# Nanobody swaps against a Clostridium TusA family sulfurtransferase

Target, a TusA family sulfurtransferase from Clostridium (possibly a single domain): MSYYKMNIIGRINLSDYSNIHDYMEIIGPEDEFTVMMENSNEEDIQVLCNMLQTEKFNILEKGGSENGWLFIRANKKK

Starting nanobody (VHH): QVQLQESGGGLVQPGGSLRLSCAASGFTFDTYLESWVRQAPGEGREWVSDINRDGSYIYYADSVKGRFTIARDNVKNTLYLLMDSLKSDDTAVYYCARLDIDRGLPLYRFYWGQGTQVTVSS

The predicted pose of the binder on its target:
Amino acid sequence: MSYYKMNIIGRINLSDYSNIHDYMEIIGPEDEFTVMMENSNEEDIQVLCNMLQTEKFNILEKGGSENGWLFIRANKKK
Amino acid sequence: QVQLQESGGGLVQPGGSLRLSCAASGFTFDTYLESWVRQAPGEGREWVSDINRDGSYIYYADSVKGRFTIARDNVKNTLYLLMDSLKSDDTAVYYCARLDIDRGLPLYRFYWGQGTQVTVSS
Repeated sequence: MSYYKMNIIGRINLSDYSNIHDYMEIIGPEDEFTVMMENSNEEDIQVLCNMLQTEKFNILEKGGSENGWLFIRANKKK
Repeated sequence: QVQLQESGGGLVQPGGSLRLSCAASGFTFDTYLESWVRQAPGEGREWVSDINRDGSYIYYADSVKGRFTIARDNVKNTLYLLMDSLKSDDTAVYYCARLDIDRGLPLYRFYWGQGTQVTVSS
């Protein structure tokens, strides 16, 4: 079991989406993936959620952190 | 048939300028983001600039800020990269890329062009 974490500041740009996609290719069924986001807009977050669902991930949690960061925590369906 | 084709590369002296173009055709999904990406020999990809579909958000890598300008021409369905004050470090193959989405389904697609060579040499 591995925990993968990615931090994004500002808008989610194409580089970020590409890196997220690359992470999804290496994440196994027993692993967790967390994307931490600051100042992201709702449309970017929805596109990220759509990518996770398309790649057979379960979105476990969406929320805010103590410092105003937003996060999405997910794992891969078996 | 989705196609992205870059053009406008070439050999230029330091301090020179180039304009890259990326012609797009055959797309059925909505464009969410478009990008210029470069790769020098033996190096990883560097994401140079992004633009969203209405131009309200533009990103530049620190290495090119103030020298490069991304733009779209909606009439020609073409993405541009205007490169000024070119340096030897800008030598790379330049690719256009896009992330397209479906408005009604949780579907997405990445697309890449074939690349155009930019060489900055005295």

The site was largely helical. Target Leu14 and Tyr17 lay among the binder's CDR1, CDR3 and framework side chains, while target His21, Val47, Asn50, Met51, Thr54 and Glu55 faced CDR3. Target Arg11, in a loop, met CDR2. Numbering runs sequentially along each chain and follows no antibody scheme.

All structures and binding outcomes here were computed; none was measured. Each design was made from the parent sequence, the best so far, and replaced it only if predicted to bind better.

## 1. Y108M

Binder Tyr108, in CDR3, lay against target His21, Met51, Thr54 and Glu55, hydrogen-bonding to the last. For Y108M, binding was expected to be weaker than the parent sequence's. The complex could not be placed reliably. Methionine lacks both ring and hydroxyl, and either loss may have mattered.

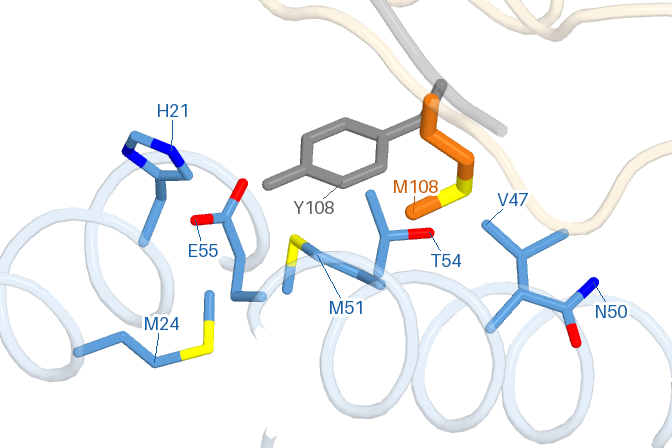
Y108M near target His21, Met51, Thr54 and Glu55, with the old side chain gray, the new one orange and target residues blue. Here and below, any dashes link polar atoms that lie close in one sampled model; the text goes by what most predictions agree on, which may be fewer bonds.

## 2. L33I+Y57F

Binder Leu33 (CDR1) touched target Asn13, Leu14 and Tyr17; binder Tyr57 (CDR2) touched target Arg11. With both swaps, the target was predicted to find an essentially unchanged partner. Ile33 lost target Leu14, Phe57 added target Asn13, and binder Asp50 lost its hydrogen bond to the Leu14 backbone. Gains and losses may have cancelled, and neither swap was kept.

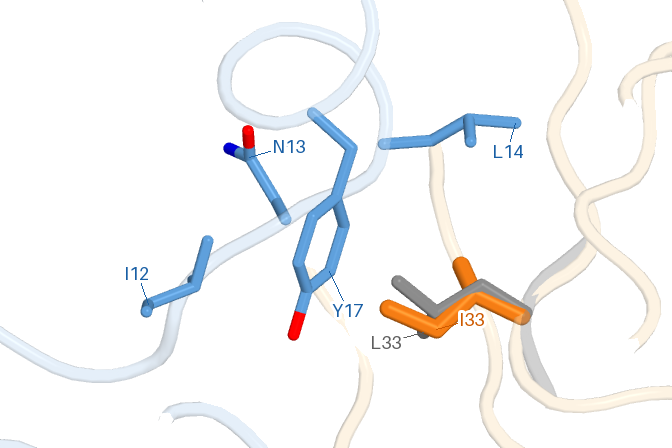
L33I beside target Asn13, Leu14 and Tyr17.

## 3. S35I+Y108H

Binder Ser35 (CDR1) rested on target Leu14, while binder Tyr108 reached target Glu55. The pair sharply lowered predicted affinity and left the binding geometry uncertain. Crowding by isoleucine or histidine's shorter reach could have been responsible.

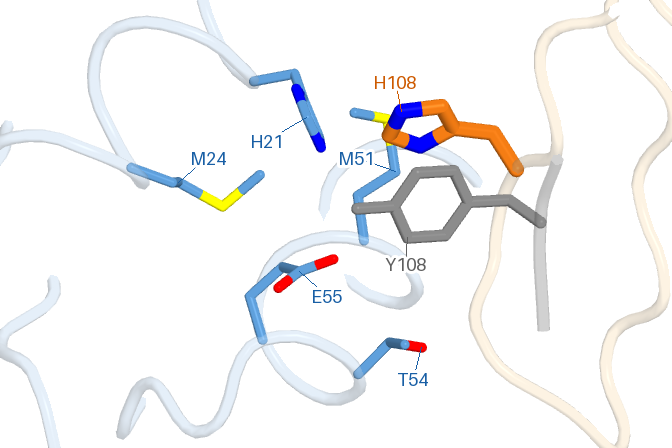
Y108H, overlaid on the parent's pose, near target His21, Met51 and Glu55.

## 4. L33I+E34R

In CDR1, Leu33 contacted target Asn13, Leu14 and Tyr17, whereas its neighbour Glu34 only grazed Leu14. Expected binding was far weaker than the parent sequence's, with no dependable model of the contacts. L33I had been tolerated in design 2, which cast suspicion on the charge reversal without isolating it.

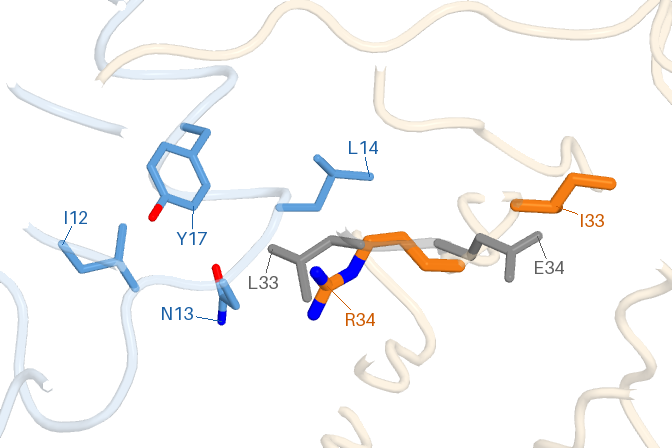
L33I+E34R, overlaid on the parent's pose, near target Asn13, Leu14 and Tyr17.

## 5. F110Y

Binder Phe110 (CDR3) nestled among target Leu14, Tyr17, Ser18, His21 and Met51. With F110Y, the nanobody was modelled as a looser partner, and its position was unclear. The added hydroxyl may have been costly to bury there.

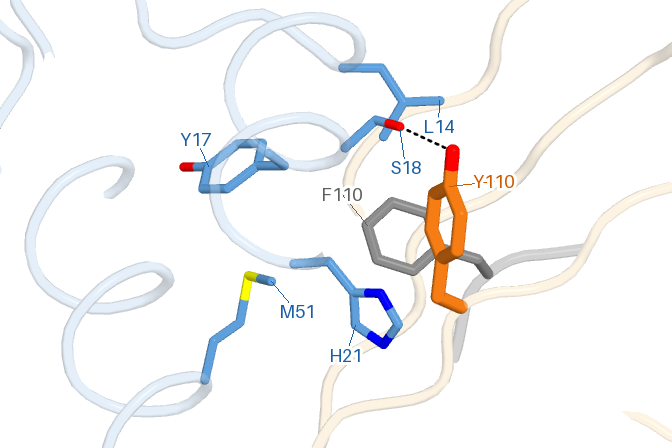
F110Y among target Leu14, Tyr17, Ser18, His21 and Met51.

## 6. S35W

The binder's small Ser35 sat directly against target Leu14. S35W greatly reduced computed affinity. No trustworthy arrangement emerged, plausibly because there was no room for an indole ring.

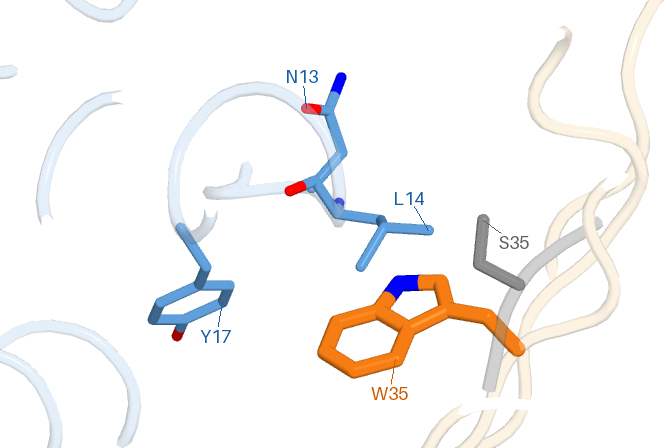
S35W near target Asn13, Leu14 and Tyr17.

## 7. L33F+L99F

Binder Leu33 and Leu99 (CDR3) both pressed against target Leu14 and Tyr17. This design was expected to bind far more weakly than the parent sequence. Its contacts were unresolved. Both positions stayed hydrophobic, so the size or shape of one or both rings was the likelier problem.

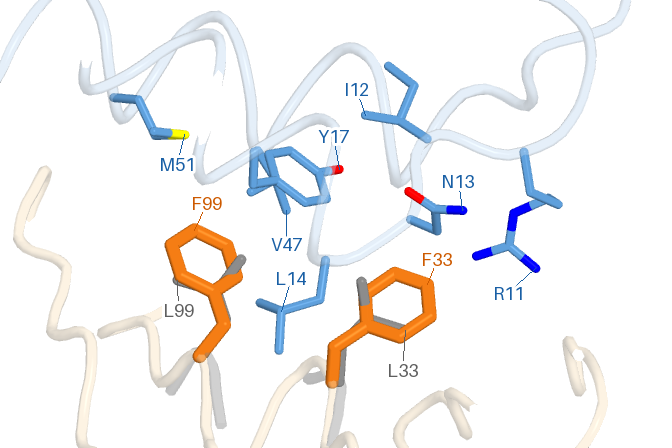
L33F+L99F near target Asn13, Leu14, Tyr17, Val47 and Met51.

## 8. L33F+Y108D

Binder Leu33 met the target around Leu14, and binder Tyr108 met it around Met51 and Glu55. The swaps made a much looser predicted partner, with no settled orientation. Aspartate may have repelled target Glu55, though phenylalanine's bulk could also have contributed.

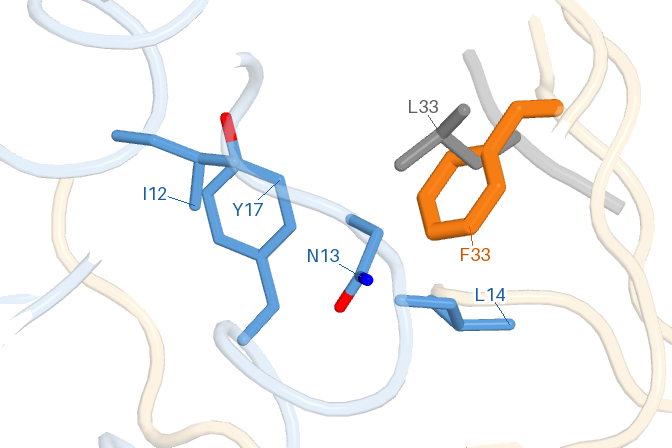
L33F, overlaid on the parent's pose, beside target Asn13, Leu14 and Tyr17.

## 9. E34M

Binder Glu34 made only glancing contact with target Leu14. E34M alone cut predicted affinity steeply, and the complex became uncertain. So marginal a contact did not explain this; the glutamate might instead help shape CDR1.

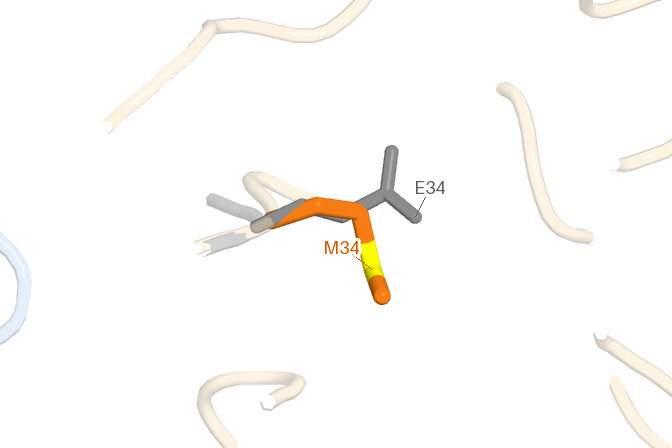
E34M, overlaid on the parent's pose, with no target residue near enough to draw.

## 10. R98M+F110W

In CDR3, Arg98 just brushed target Leu14, while Phe110 spanned target Leu14, Tyr17, Ser18, His21 and Met51. Expected binding fell far below the parent sequence's, without a reliable placement. Tryptophan may have been too large, or losing arginine may have disturbed the loop.

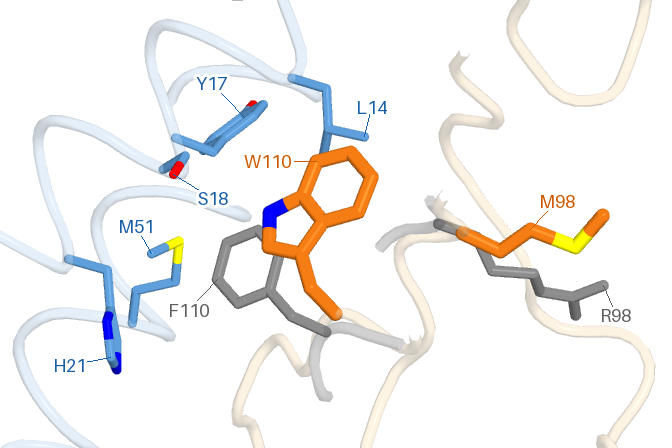
R98M+F110W, overlaid on the parent's pose, near target Leu14, Tyr17, His21 and Met51.

## 11. E34Y+Y59T

Binder Glu34 and Tyr59 (CDR2) scarcely reached target Leu14 and Asn13, respectively. The target was predicted to find this design a far looser partner. New contacts could not be assigned. The result fitted a structural role for Glu34, although Y59T's share was unknown.

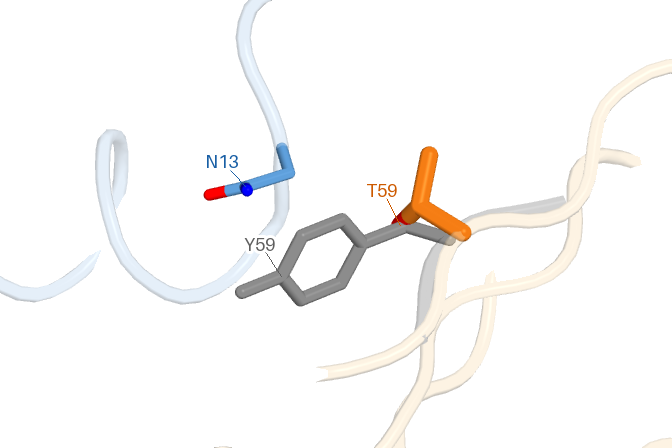
Y59T, overlaid on the parent's pose, beside target Asn13.

## 12. L33T+Y57K

Binder Leu33 covered target Asn13, Leu14 and Tyr17, and binder Tyr57 leaned on target Arg11. Together the swaps lowered modelled affinity severely, leaving no credible docking. Threonine offers less hydrophobic surface, and lysine may have repelled Arg11.

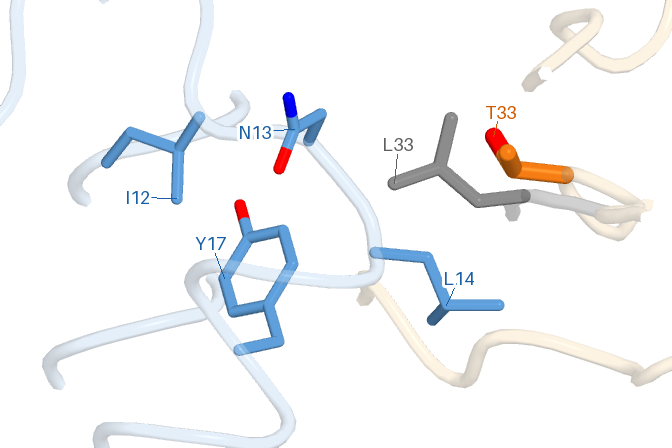
L33T, overlaid on the parent's pose, near target Asn13, Leu14 and Tyr17.

## 13. L99I

Binder Leu99 touched target Leu14 and Tyr17. For L99I, expected binding was far weaker than the parent sequence's, and the interface was poorly defined. Isoleucine is the same size but branches nearer the backbone, suggesting a strict shape requirement.

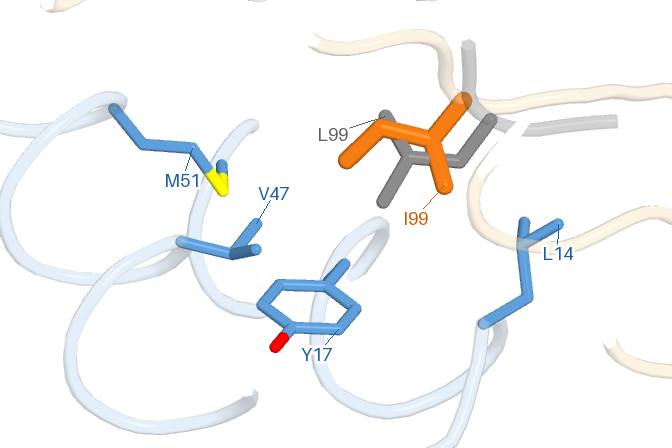
L99I near target Leu14, Tyr17, Val47 and Met51.

## 14. S35H

Binder Ser35 abutted target Leu14. With histidine there, the nanobody was computed to be a much looser partner and could not be positioned with confidence. Isoleucine, tryptophan and histidine differ chemically but are all larger than serine, pointing to limited space.

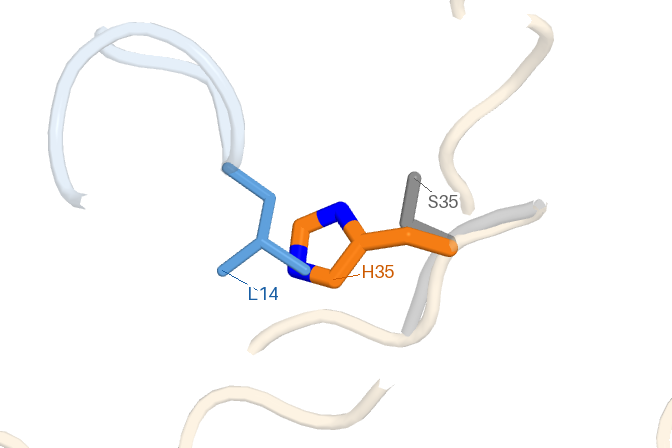
S35H, overlaid on the parent's pose, beside target Leu14.

## 15. R53K+Y108H

Binder Arg53 (CDR2) had no consistent target contact; binder Tyr108 engaged target His21, Met51, Thr54 and Glu55. The pair lowered predicted affinity and left the contacts in doubt. Y108H was not isolated, but every design lacking Tyr108 had fared worse, consistent with a need for its ring and hydroxyl.

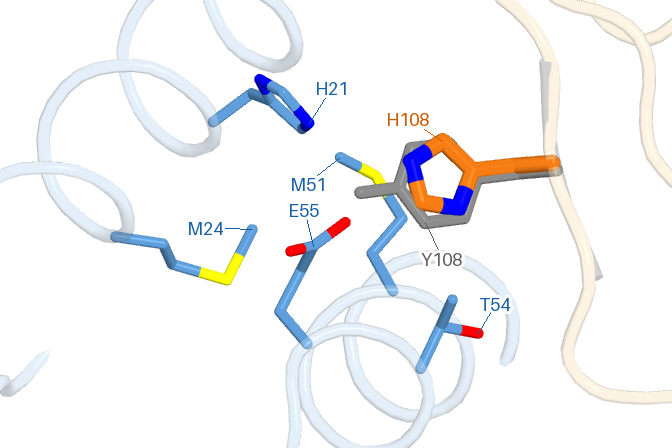
Y108H near target His21, Met51, Thr54 and Glu55.

## 16. R109K

Binder Arg109 lay between CDR3's Tyr108 and Phe110 without steadily touching the target. For R109K, binding was expected to be stronger than the parent sequence's. Lysine made no lasting contact either, and binder Tyr32 lost its packing against target Asp44, so the contacts did not explain the gain. R109K was carried forward.

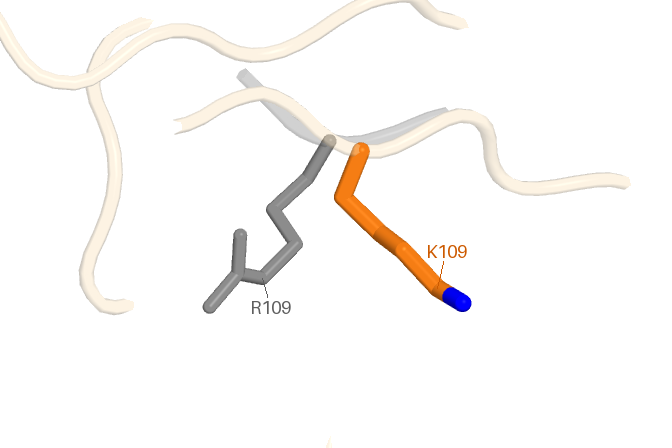
R109K, with no target residue near enough to draw.

## 17. R103L+L107S

In CDR3, Arg103 had no persistent target contact and Leu107 only skimmed target Thr54. With these swaps, the target gained a tighter predicted partner. Leu103 now lay against target Asn50, and Ser107 formed a backbone hydrogen bond to the same residue. The loop may have settled better along the helix through either swap or both. Both joined R109K in the parent sequence.

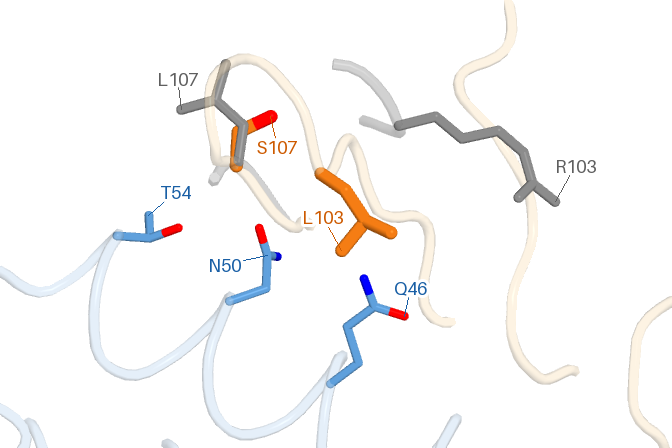
R103L+L107S near target Gln46, Asn50 and Thr54.

## 18. P106T

In the new parent sequence, binder Pro106 (CDR3) rested against target Gln53. P106T left predicted affinity about unchanged. Threonine kept that contact and added a backbone hydrogen bond to target Thr54, perhaps offset by the loss of proline's rigidity. Proline was retained.

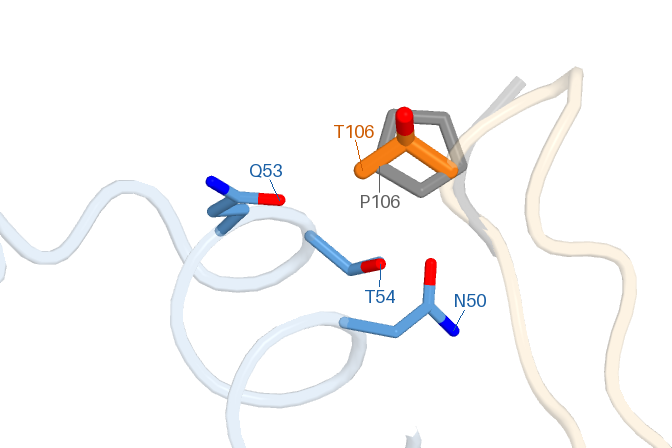
P106T near target Asn50, Gln53 and Thr54.

## 19. Y32F+Y57E

Binder Tyr32 (CDR1) touched target Tyr17, Glu43, Asp44 and Val47, hydrogen-bonding to Asp44's side chain and backbone. Binder Tyr57 lay against target Arg11. This design was expected to bind more strongly than the parent sequence.

Phe32 gave up Asp44 but kept the other contacts, and Glu57 formed a salt bridge with Arg11. Elsewhere, binder Trp47 shifted from target Leu14 and Ser15 to Asn13. Target Asn13 also gained binder Asp50 and lost binder Leu33, while binder Ala97 reached target Leu14. Charge pairing was a plausible cause, fitting the designs with phenylalanine and lysine at position 57, but neither swap was tested alone. Both were kept.

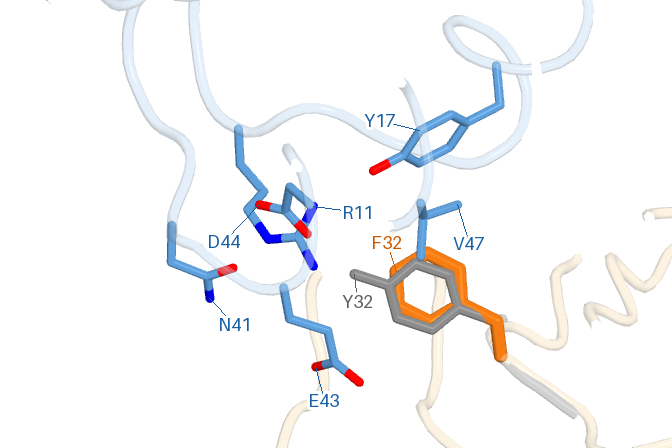
Y32F near target Tyr17, Glu43, Asp44 and Val47.

## The resulting binder

Design 19 was the best overall, carrying Y32F+Y57E+R103L+L107S+R109K. Its interface was modelled confidently, and its predicted binding was far better than the starting nanobody's.

Final sequence: QVQLQESGGGLVQPGGSLRLSCAASGFTFDTFLESWVRQAPGEGREWVSDINRDGSEIYYADSVKGRFTIARDNVKNTLYLLMDSLKSDDTAVYYCARLDIDLGLPSYKFYWGQGTQVTVSS

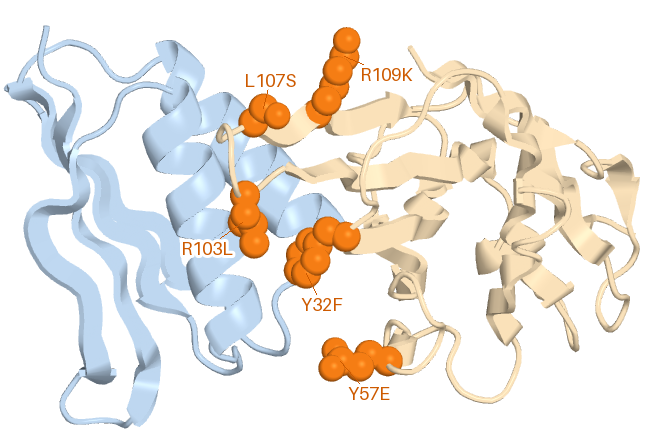
The final complex, with the target pale blue, the binder pale orange and side chains that differ from the start as orange spheres.

## What this target wants

The predictions favored a closely fitted, mostly hydrophobic centre. Binder Leu33, Leu99 and a small Ser35 covered the patch formed by target Leu14 and Tyr17. Binder Phe110 and Tyr108 set aromatic rings against target His21 and Met51, with the tyrosine also hydrogen-bonding to target His21 and Glu55.

Around that centre, they favored an acidic residue at binder position 57 facing target Arg11, together with binder Phe32 near target Val47. They also favored leucine at binder position 103 with serine at 107 along target Asn50. Each was supported only as a pair. Lysine was preferred to arginine at binder position 109, for no evident reason.

The predictions argued against enlarging binder Ser35, changing the branching of Leu99, or replacing Tyr108, Phe110 or even the scarcely contacting Glu34. Designs with phenylalanine or threonine at binder position 33, or lysine at 57, also fared poorly, though always alongside another swap.